User: The target is the Clostridium hydrogenase assembly protein HypC: MCLAVSGKILELKESSAVVDIGNIKMKVDISLIDEAKEGDYILIHGGFGIQKVDEEYHSFLQETIDQIYYEFEGGPNA
The starting antibody Fv, numbered sequentially along each chain, is: VH: EVQLQQSGPELVKPGASVKMSCKASGYSNDIDIMHWVKQKPGQGLEWIGYIIVEFDETKYNEKFKGKATLTSDKSSSTAYMELSSLTSEDSAVYYCARGAFLAYWGQGTLVTVSA VL: DIVMTQSPATLSVTPGDRVSLSCRASQSIGSSLHWYRQKSHESPRLLIKYVSESLSGIPSRFSGSGSGSDFTLSINSVEPEDVGVYYCQNLYNGRFTFGSGTKLEIK

The two are predicted to dock like this:
Amino acid sequence: MCLAVSGKILELKESSAVVDIGNIKMKVDISLIDEAKEGDYILIHGGFGIQKVDEEYHSFLQETIDQIYYEFEGGPNA
Amino acid sequence: EVQLQQSGPELVKPGASVKMSCKASGYSNDIDIMHWVKQKPGQGLEWIGYIIVEFDETKYNEKFKGKATLTSDKSSSTAYMELSSLTSEDSAVYYCARGAFLAYWGQGTLVTVSA
Amino acid sequence: DIVMTQSPATLSVTPGDRVSLSCRASQSIGSSLHWYRQKSHESPRLLIKYVSESLSGIPSRFSGSGSGSDFTLSINSVEPEDVGVYYCQNLYNGRFTFGSGTKLEIK
């Protein structure tokens, strides 16, 4: 299973962007994204932004990733 | 190491359609994005479009919208391109190539459109 | 939208020559510039990605440089096996654009 994540574009530089993925900032190649803008949410795969997503879909993905991370870390009561 | 095997040459008549295949084997760190590229004899490379297999996401060069249709079969690791309403201008070698940097190329499929 | 102009169209050289192949973009493209070589009757091969990052197995005599809209592929000492057509390529807004190519041949 190839896990896809999404993040919010914080800063643009022509073909790349700094993207916020769950409080982690990553440099992502955005050359595949049509008319990328700061504040856009994008789906990320293999170090590339592959398409824009809306905020609701991003929130869903983020909650799913947070749930996976929480279960592996044993949660706050562990 | 990814290897791409394309279907064999096609001799077709004007007005017909042709569908060619590109089967991938092996593994790569690159994203699973398959491109198609046209090269007429003695000419340069012309990008047709891509398909991102996992998300069924396609993008076309505007020049090829209505001419080329890209599909894939994830279960067989095979990408397809169909060319419609063939004319002599469609006679070319067509390559598939994989990855964001087109690091892996098929051997090409020769299409000859002849009356 | 982006036009990639390569010069010269044909470059005839003697083995041992240092050569430079030019690629110019119609606008600034940052570092989204990649180089390929196509030998006669073969598929293209990626040589360099992101202006200057050589792929594994590429001889050290090949190097890339440039920024913004002007880029160069250099071959420090040309060998007979280097004949072929060299293409630059850019990716912008999901569109892949190849340059027109520079044919490298031996005199």
């Amino acid at each position: 299973m190839c896990l896809a994540v999404s993040g919010k574009i914080l800063e643009l530089k022509e073909s790349s962007a700094v993207v916020d993925i769950g409080n982690i900032k990553m440099k992502v190649d955005i050359s595949l994204i049509d008319e990328a803008k700061e504040g856009d949410y994008i789906l990320i795969h293999g170090g590339f932004g592959i398409q824009k997503v809306d905020e609701e879909y991003h929130s869903f993905l983020q909650e799913t990733i947070d749930q996976i991370y929480y279960e592996f870390e044993g949660g706050p009561n562990a | 190491e990814v290897q791409l095997q394309q279907s064999g040459p096609e001799l077709v008549k004007p007005g017909a359609s042709v569908k060619m295949s590109c089967k991938a084997s092996g593994y790569s760190n690159d994203i699973d994005i398959m491109h198609w590229v046209k090269q007429k004899p003695g000419q340069g490379l012309e990008w047709i479009g891509y398909i991102i297999v996992e998300f069924d996401e396609t993008k076309y060069n505007e020049k090829f919208k209505g001419k080329a249709t890209l599909t894939s079969d994830k279960s067989s690791s095979t990408a397809y391109m169909e060319l419609s309403s063939l004319t002599s201008e469609d006679s070319a070698v067509y390559y598939c190539a994989r990855g964001a940097f087109l690091a892996y190329w098929g051997q090409g499929t020769l299409v000859t459109v002849s009356a | 939208d982006i036009v990639m102009t390569q010069s010269p169209a044909t470059l005839s050289v003697t083995p041992g020559d240092r050569v430079s192949l030019s690629c110019r973009a119609s606008q600034s493209i940052g570092s989204s510039l990649h180089w390929y070589r196509q030998k006669s009757h073969e598929s293209p091969r990626l040589l360099i990605k992101y202006v200057s990052e050589s792929l594994s197995g590429i001889p050290s005599r090949f190097s890339g440089s440039g920024s913004g809209s002007d880029f160069t592929l250099s071959i420090n000492s040309v060998e007979p096996e280097d004949v072929g057509v060299y293409y630059c390529q850019n990716l912008y807004n999901g569109r892949f654009t190849f340059g027109s190519g520079t044919k490298l041949e031996i005199k």
Where do they meet?

Expert: The heavy chain covers target L32 and the strand residues L43, H45, F48 and I50. The light chain hydrogen-bonds to target E14 and D29 and lies along the S31–E35 loop. All structures and binding effects here are computed, not measured.

User: Would heavy I31W with light L91Y help or hurt the interaction?

Expert: Hurt, by prediction. Heavy I31 rests against target H45, and light L91 against target S31 and L32. The variant has no reliable pose; either larger ring might crowd the interface.

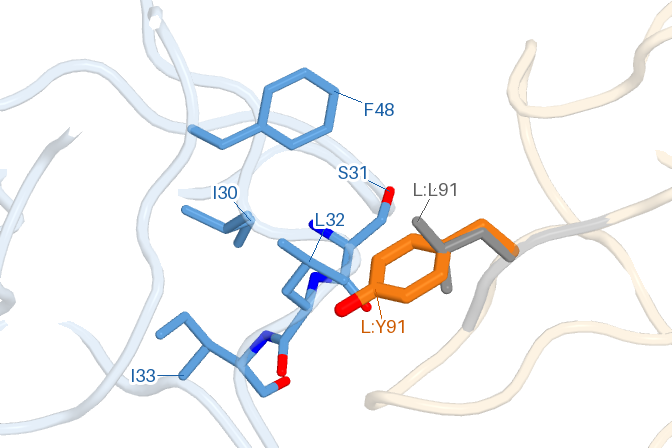
Light L91Y overlaid on the earlier pose near target S31 and L32, with the old side chain gray, the new orange and target residues blue. Only one of the repeated predictions is pictured each time, with dashes for its possible hydrogen bonds; some don't hold up in repeat predictions, and the text doesn't count them.

User: Do heavy I33R, heavy F55M and light G30I together make binding more or less avid?

Expert: Less avid, the prediction says. Originally heavy I33 meets target L32, heavy F55 meets target L43 and I50, and light G30's backbone hydrogen-bonds to target E14. The new placement is uncertain. Arginine beside leucine could be costly, but no substitution is isolated.

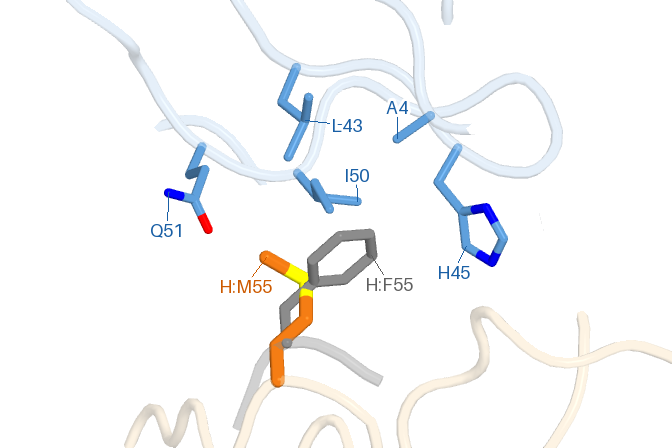
Heavy F55M overlaid on the earlier pose near target L43 and I50.

User: Judge light G94Y: does binding drop?

Expert: Yes, predicted binding drops. Light G94 hydrogen-bonds to target S31, backbone to backbone. Tyrosine yields no dependable pose, perhaps because that close approach leaves little room for a ring.

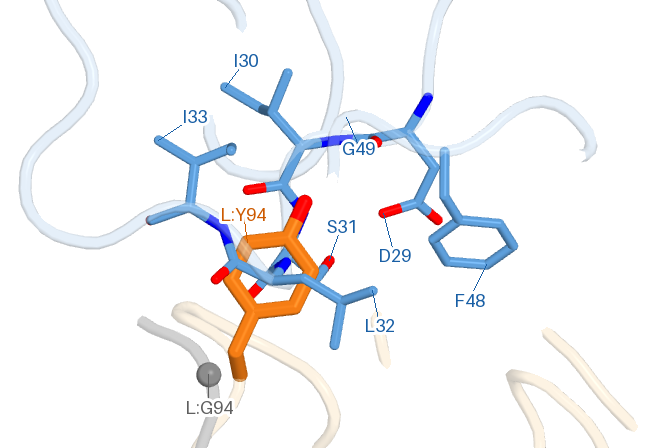
Light G94Y overlaid on the earlier pose near target S31 and L32.

User: How would heavy Y50F with heavy F101Y change engagement?

Expert: They weaken modelled engagement. Heavy Y50 lies against target L32, and heavy F101 against target F48. One loses a hydroxyl and the other gains one; the pose becomes uncertain, and either could be responsible.

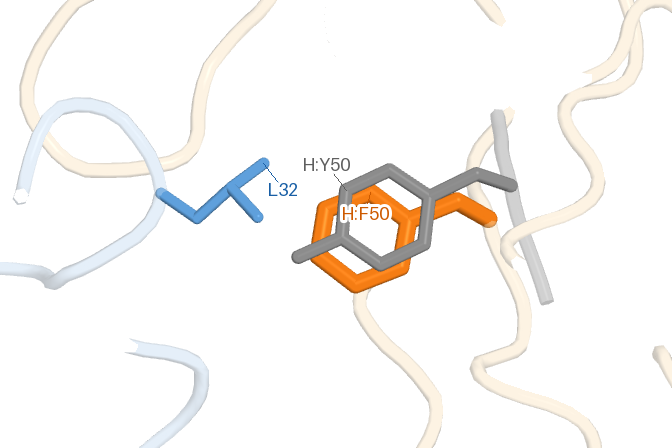
Heavy Y50F beside target L32.

User: What does heavy Y50V do to predicted affinity?

Expert: It falls, and the pose is unresolved. Valine is probably too short to replace the tyrosine's contact with target L32.

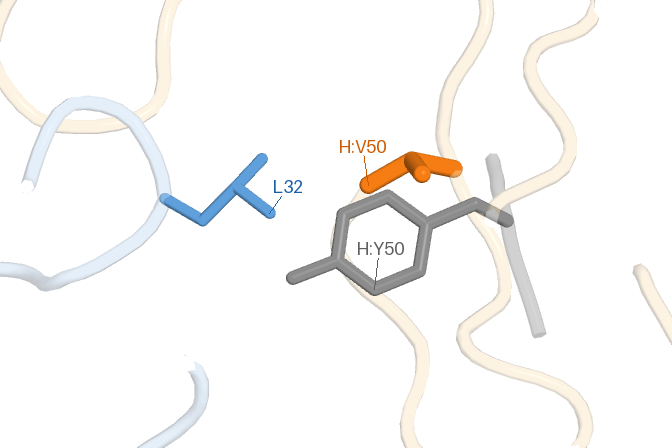
Heavy Y50V beside target L32.

User: Does light S28Y reduce binding?

Expert: No, predicted binding roughly holds. Both side chains carry a hydroxyl and both residues hydrogen-bond to target E14, so the ring apparently adds little. The starting sequence remains the working design.

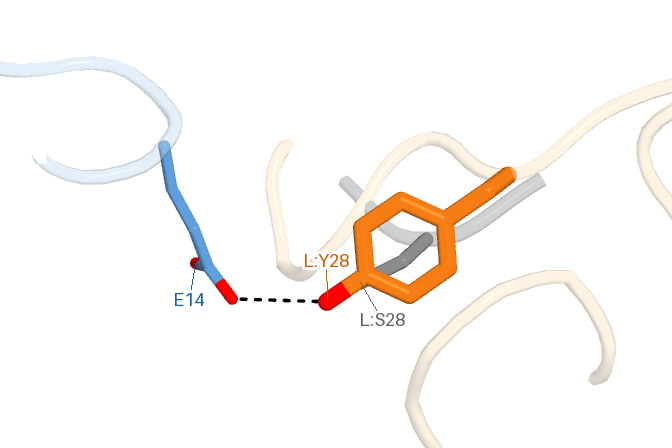
Light S28Y beside target E14.

User: Would light Y92K help or hurt?

Expert: Help, by prediction, and it enters the working design. Tyrosine and lysine both only graze target S31, so contacts don't explain the gain. Positive charge might suit the acidic residues around this site.

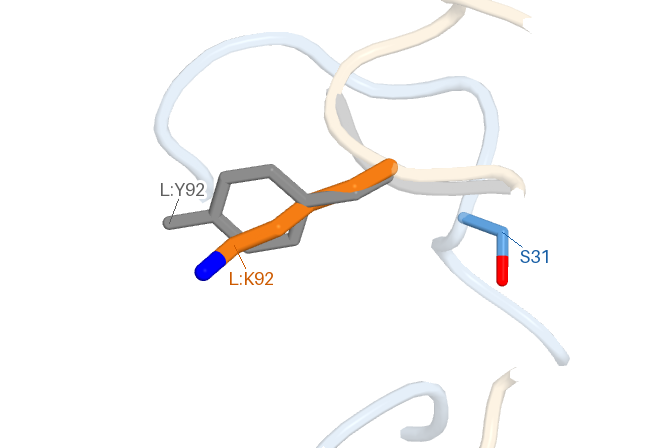
Light Y92K beside target S31.

User: Does the light L91T variant bind more or less avidly than the working design?

Expert: Far less avidly, as modelled. Leucine nestles against target S31 and L32, whereas threonine gives no trustworthy pose. A shorter, polar side chain probably suits that partly hydrophobic spot poorly.

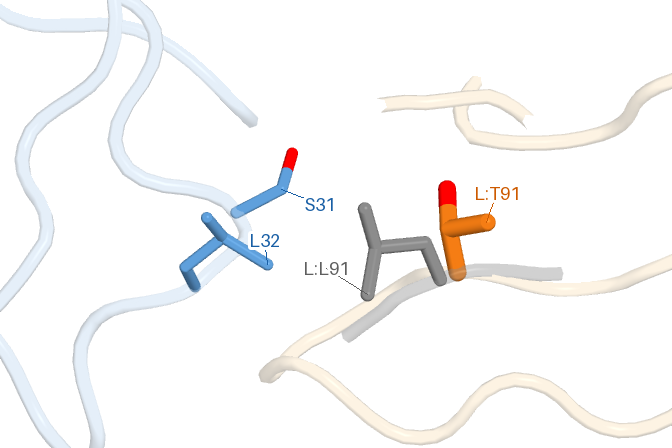
Light L91T overlaid on the earlier pose near target S31 and L32.

User: Judge light N93F with light F96S: does binding drop?

Expert: Yes, predicted binding drops sharply. Light N93 hydrogen-bonds to the backbone of target S31 and E35 and leans on target D34, while light F96 covers target L32. The variant cannot be placed reliably; losing either the amide or the ring could matter.

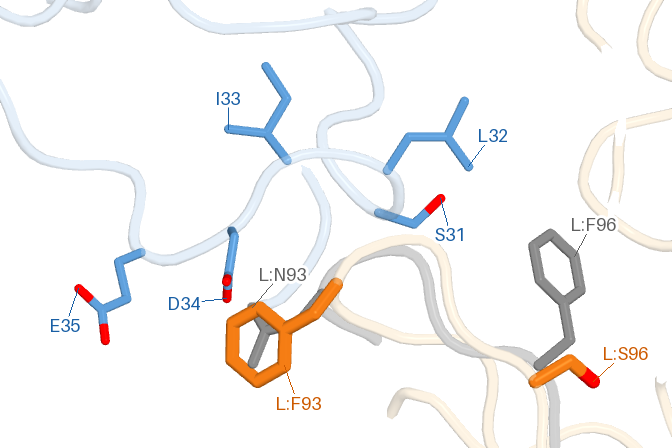
Light N93F and F96S beside the target's S31–E35 loop.

User: How would light S32N with light L91V change engagement?

Expert: They strengthen predicted engagement, and both join the working design. Light N32 reaches target S15, where serine had no lasting contact. Light V91 keeps target S31, though it and heavy I33 lose target L32. The new contact may outweigh those losses, but neither substitution is tested alone.

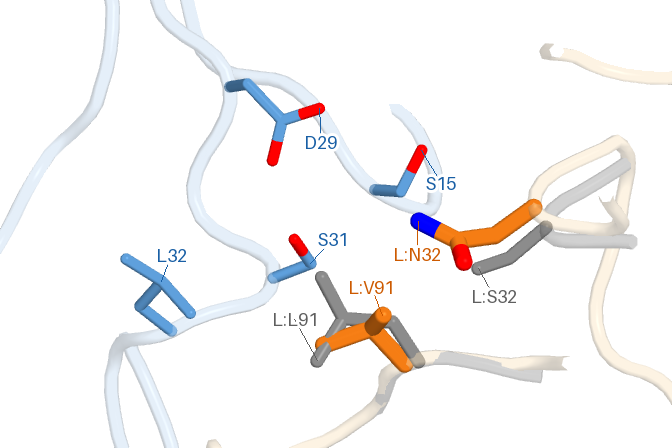
Light L91V and S32N near target S15, D29, S31 and L32.

User: Describe the change in predicted affinity from heavy F55N, heavy A100Y and light N32D.

Expert: It falls. Heavy 55 trades nonpolar contact with target A4, L43 and I50 for a hydrogen bond to target Q51. Heavy 100 still meets target F48, but heavy Y50 loses target L32. Light D32 keeps target S15 while bringing negative charge near target D29. Lost packing and repulsion are both plausible causes.

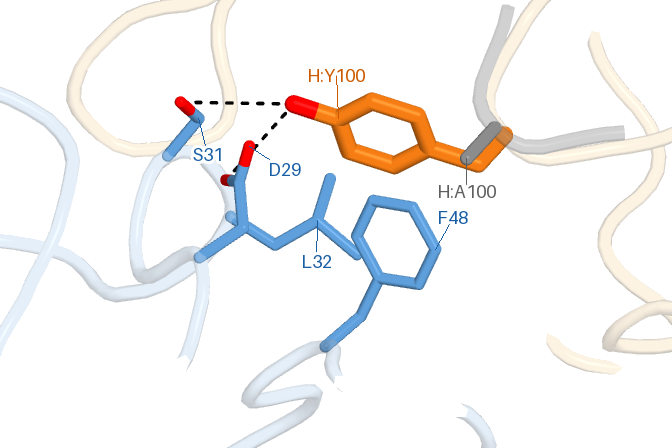
Heavy A100Y near target L32 and F48.

User: Does light V91A reduce binding?

Expert: Yes, the prediction is weaker binding. Alanine only brushes target S31, which valine sits firmly against. Light N32 loses target S15, although light Y50 gains contact with target S15 and a hydrogen bond to target S31. Alanine seems too small to fill the space.

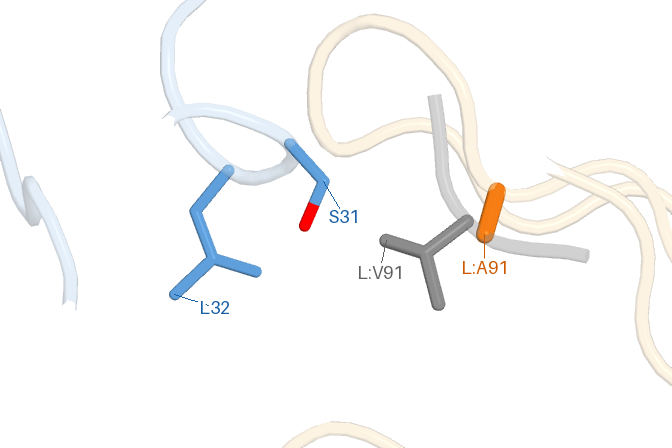
Light V91A beside target S31 and L32.

User: Would light G30P, Y50H and F96S together help or hurt?

Expert: Hurt badly, by prediction. Proline sits closer against target E14 than glycine does, but histidine loses the hydrogen bond to target D29, and serine leaves target L32. Both designs containing light F96S fare much worse, which casts suspicion on it without isolating it.

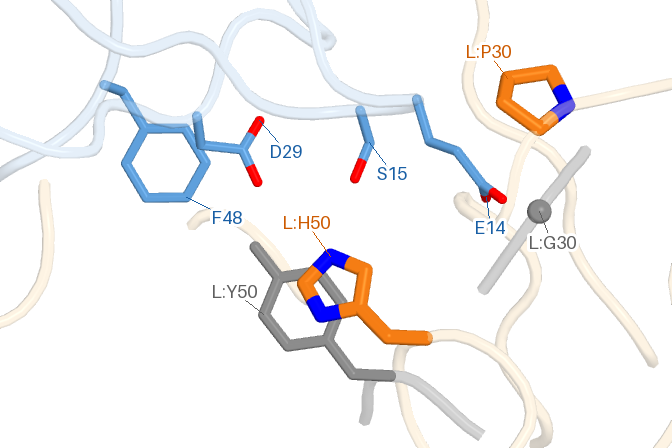
Light Y50H and G30P near target E14, S15 and D29.

User: Does the heavy K59N variant bind more or less avidly?

Expert: Less avidly, as computed. Lysine skims target L32 and D34, while asparagine makes no persistent contact. Lysine's reach, or its attraction to the aspartate, may matter despite the faint contact.

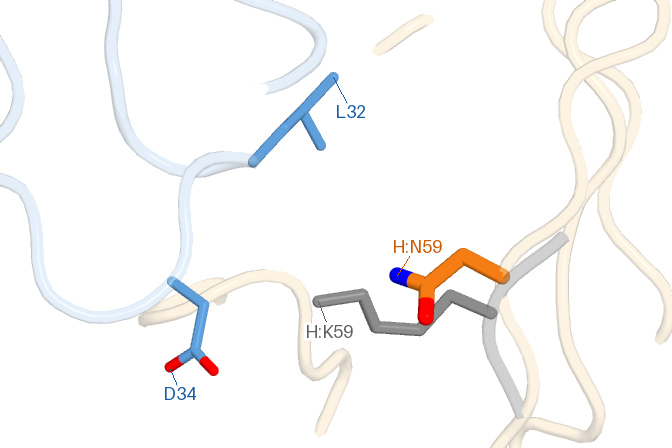
Heavy K59N near target L32 and D34.

User: Judge heavy I31T with light N32T and N93L: does binding drop?

Expert: Yes, modelled binding drops steeply. The replaced residues meet target H45, S15 and the S31–E35 loop, respectively, and no credible pose remains. Leucine cannot make asparagine's side-chain hydrogen bonds, but the other substitutions may contribute.

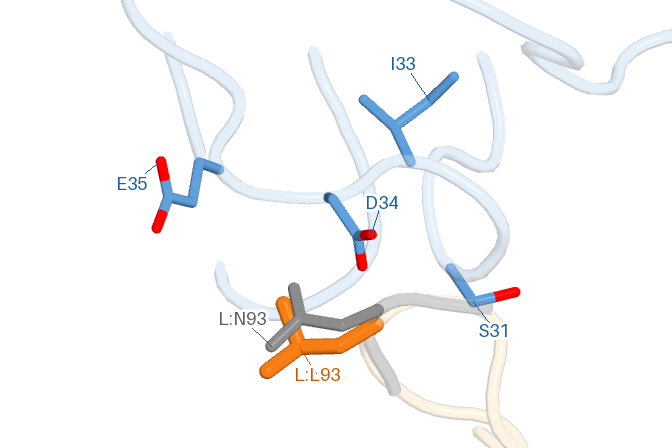
Light N93L beside target S31, D34 and E35.

User: How would heavy F55Y change engagement?

Expert: It strengthens predicted engagement and joins the working design. Tyrosine keeps target A4, L43 and I50, adds packing and a hydrogen bond with target H45, and bonds to target Q51 through the backbone. Heavy E57 also hydrogen-bonds to target Q51, while heavy I52 loses target I50. Unlike asparagine or methionine, tyrosine retains the ring while adding a hydroxyl, which likely suits this hydrophobic patch with its polar edge.

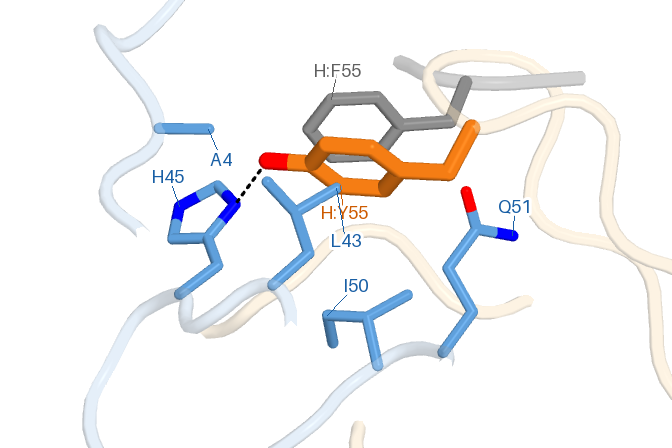
Heavy F55Y among target A4, L43, H45, I50 and Q51.

User: What does heavy I31L do to predicted affinity?

Expert: It holds about steady, so the working design is unchanged. Leucine keeps target H45 and also reaches target F48 and I50, yet the broader contact brings no clear gain.

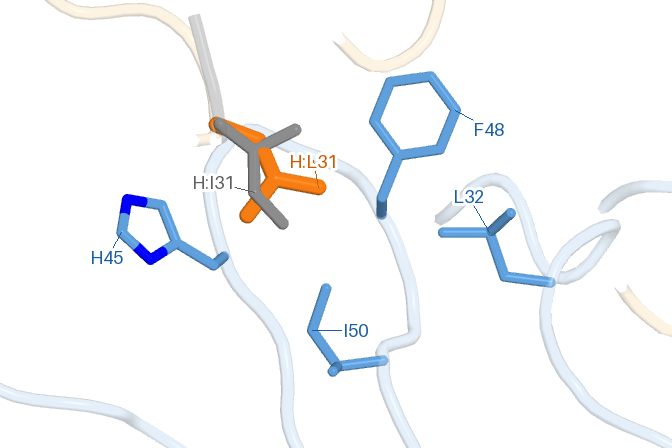
Heavy I31L near target H45, F48 and I50.

User: Does heavy I31L combined with heavy T58I and A103E reduce binding?

Expert: No, predicted binding increases, and all three are kept. Heavy L31 adds target I50 to the existing contact with target H45. Heavy 58 and 103 have no stable target contact before or after. Since I31L alone is neutral, one or both may act indirectly, perhaps on loop shape; the contacts don't settle it.

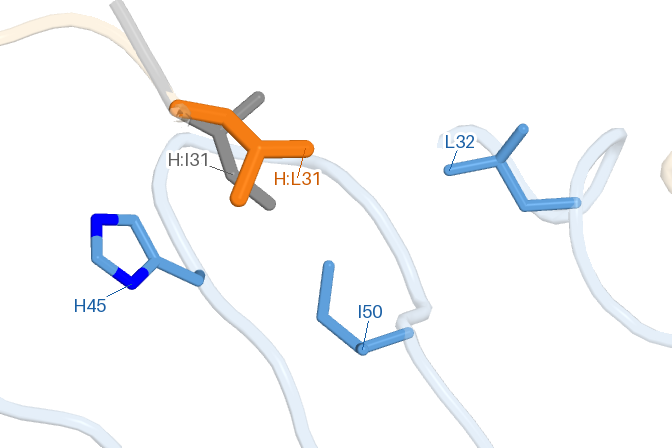
Heavy I31L near target L32, H45 and I50.

User: Which design is best overall?

Expert: That last one: VH: EVQLQQSGPELVKPGASVKMSCKASGYSNDLDIMHWVKQKPGQGLEWIGYIIVEYDEIKYNEKFKGKATLTSDKSSSTAYMELSSLTSEDSAVYYCARGAFLEYWGQGTLVTVSA VL: DIVMTQSPATLSVTPGDRVSLSCRASQSIGSNLHWYRQKSHESPRLLIKYVSESLSGIPSRFSGSGSGSDFTLSINSVEPEDVGVYYCQNVKNGRFTFGSGTKLEIK
It carries heavy I31L, F55Y, T58I and A103E, and light S32N, L91V and Y92K. Its predicted binding is far better than the start's, with a confidently modelled interface.

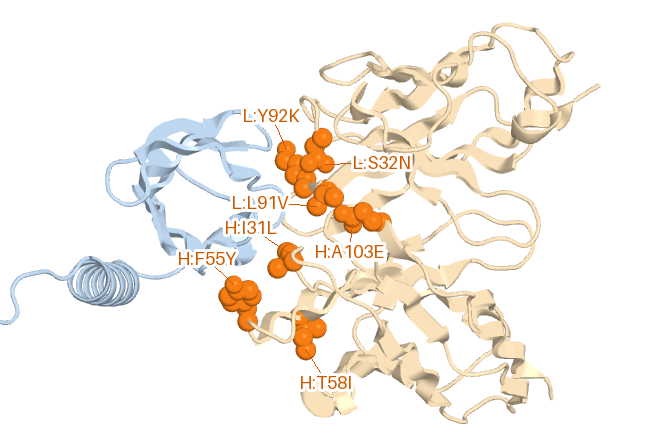
The final complex, with the target pale blue, the binder pale orange and side chains differing from the start as orange spheres.

User: What does this target want from a binder?

Expert: The predictions favor nonpolar cover with well-placed hydrogen bonds. On the target's strands, that means tyrosine at heavy 55 against A4, L43, H45 and I50, leucine or isoleucine at heavy 31, and heavy A100 and F101 against F48. Target L32 takes the aromatic rings of heavy Y50 and light F96, and its backbone hydrogen-bonds to heavy K59.

Along target S31–E35, they favor a medium-sized nonpolar residue at light 91, lysine over tyrosine at 92, asparagine at 93 and glycine at 94. Light S28 and G30 hydrogen-bond to target E14, light Y50 to target D29 and heavy E57 to target Q51, while light N32 meets target S15.

They disfavor threonine or alanine at light 91, tyrosine at light 94, valine at heavy 50 and asparagine at heavy 59. Replacing light N93 or F96, or putting an acid near target D29, also looks risky, though that evidence comes only from combined substitutions.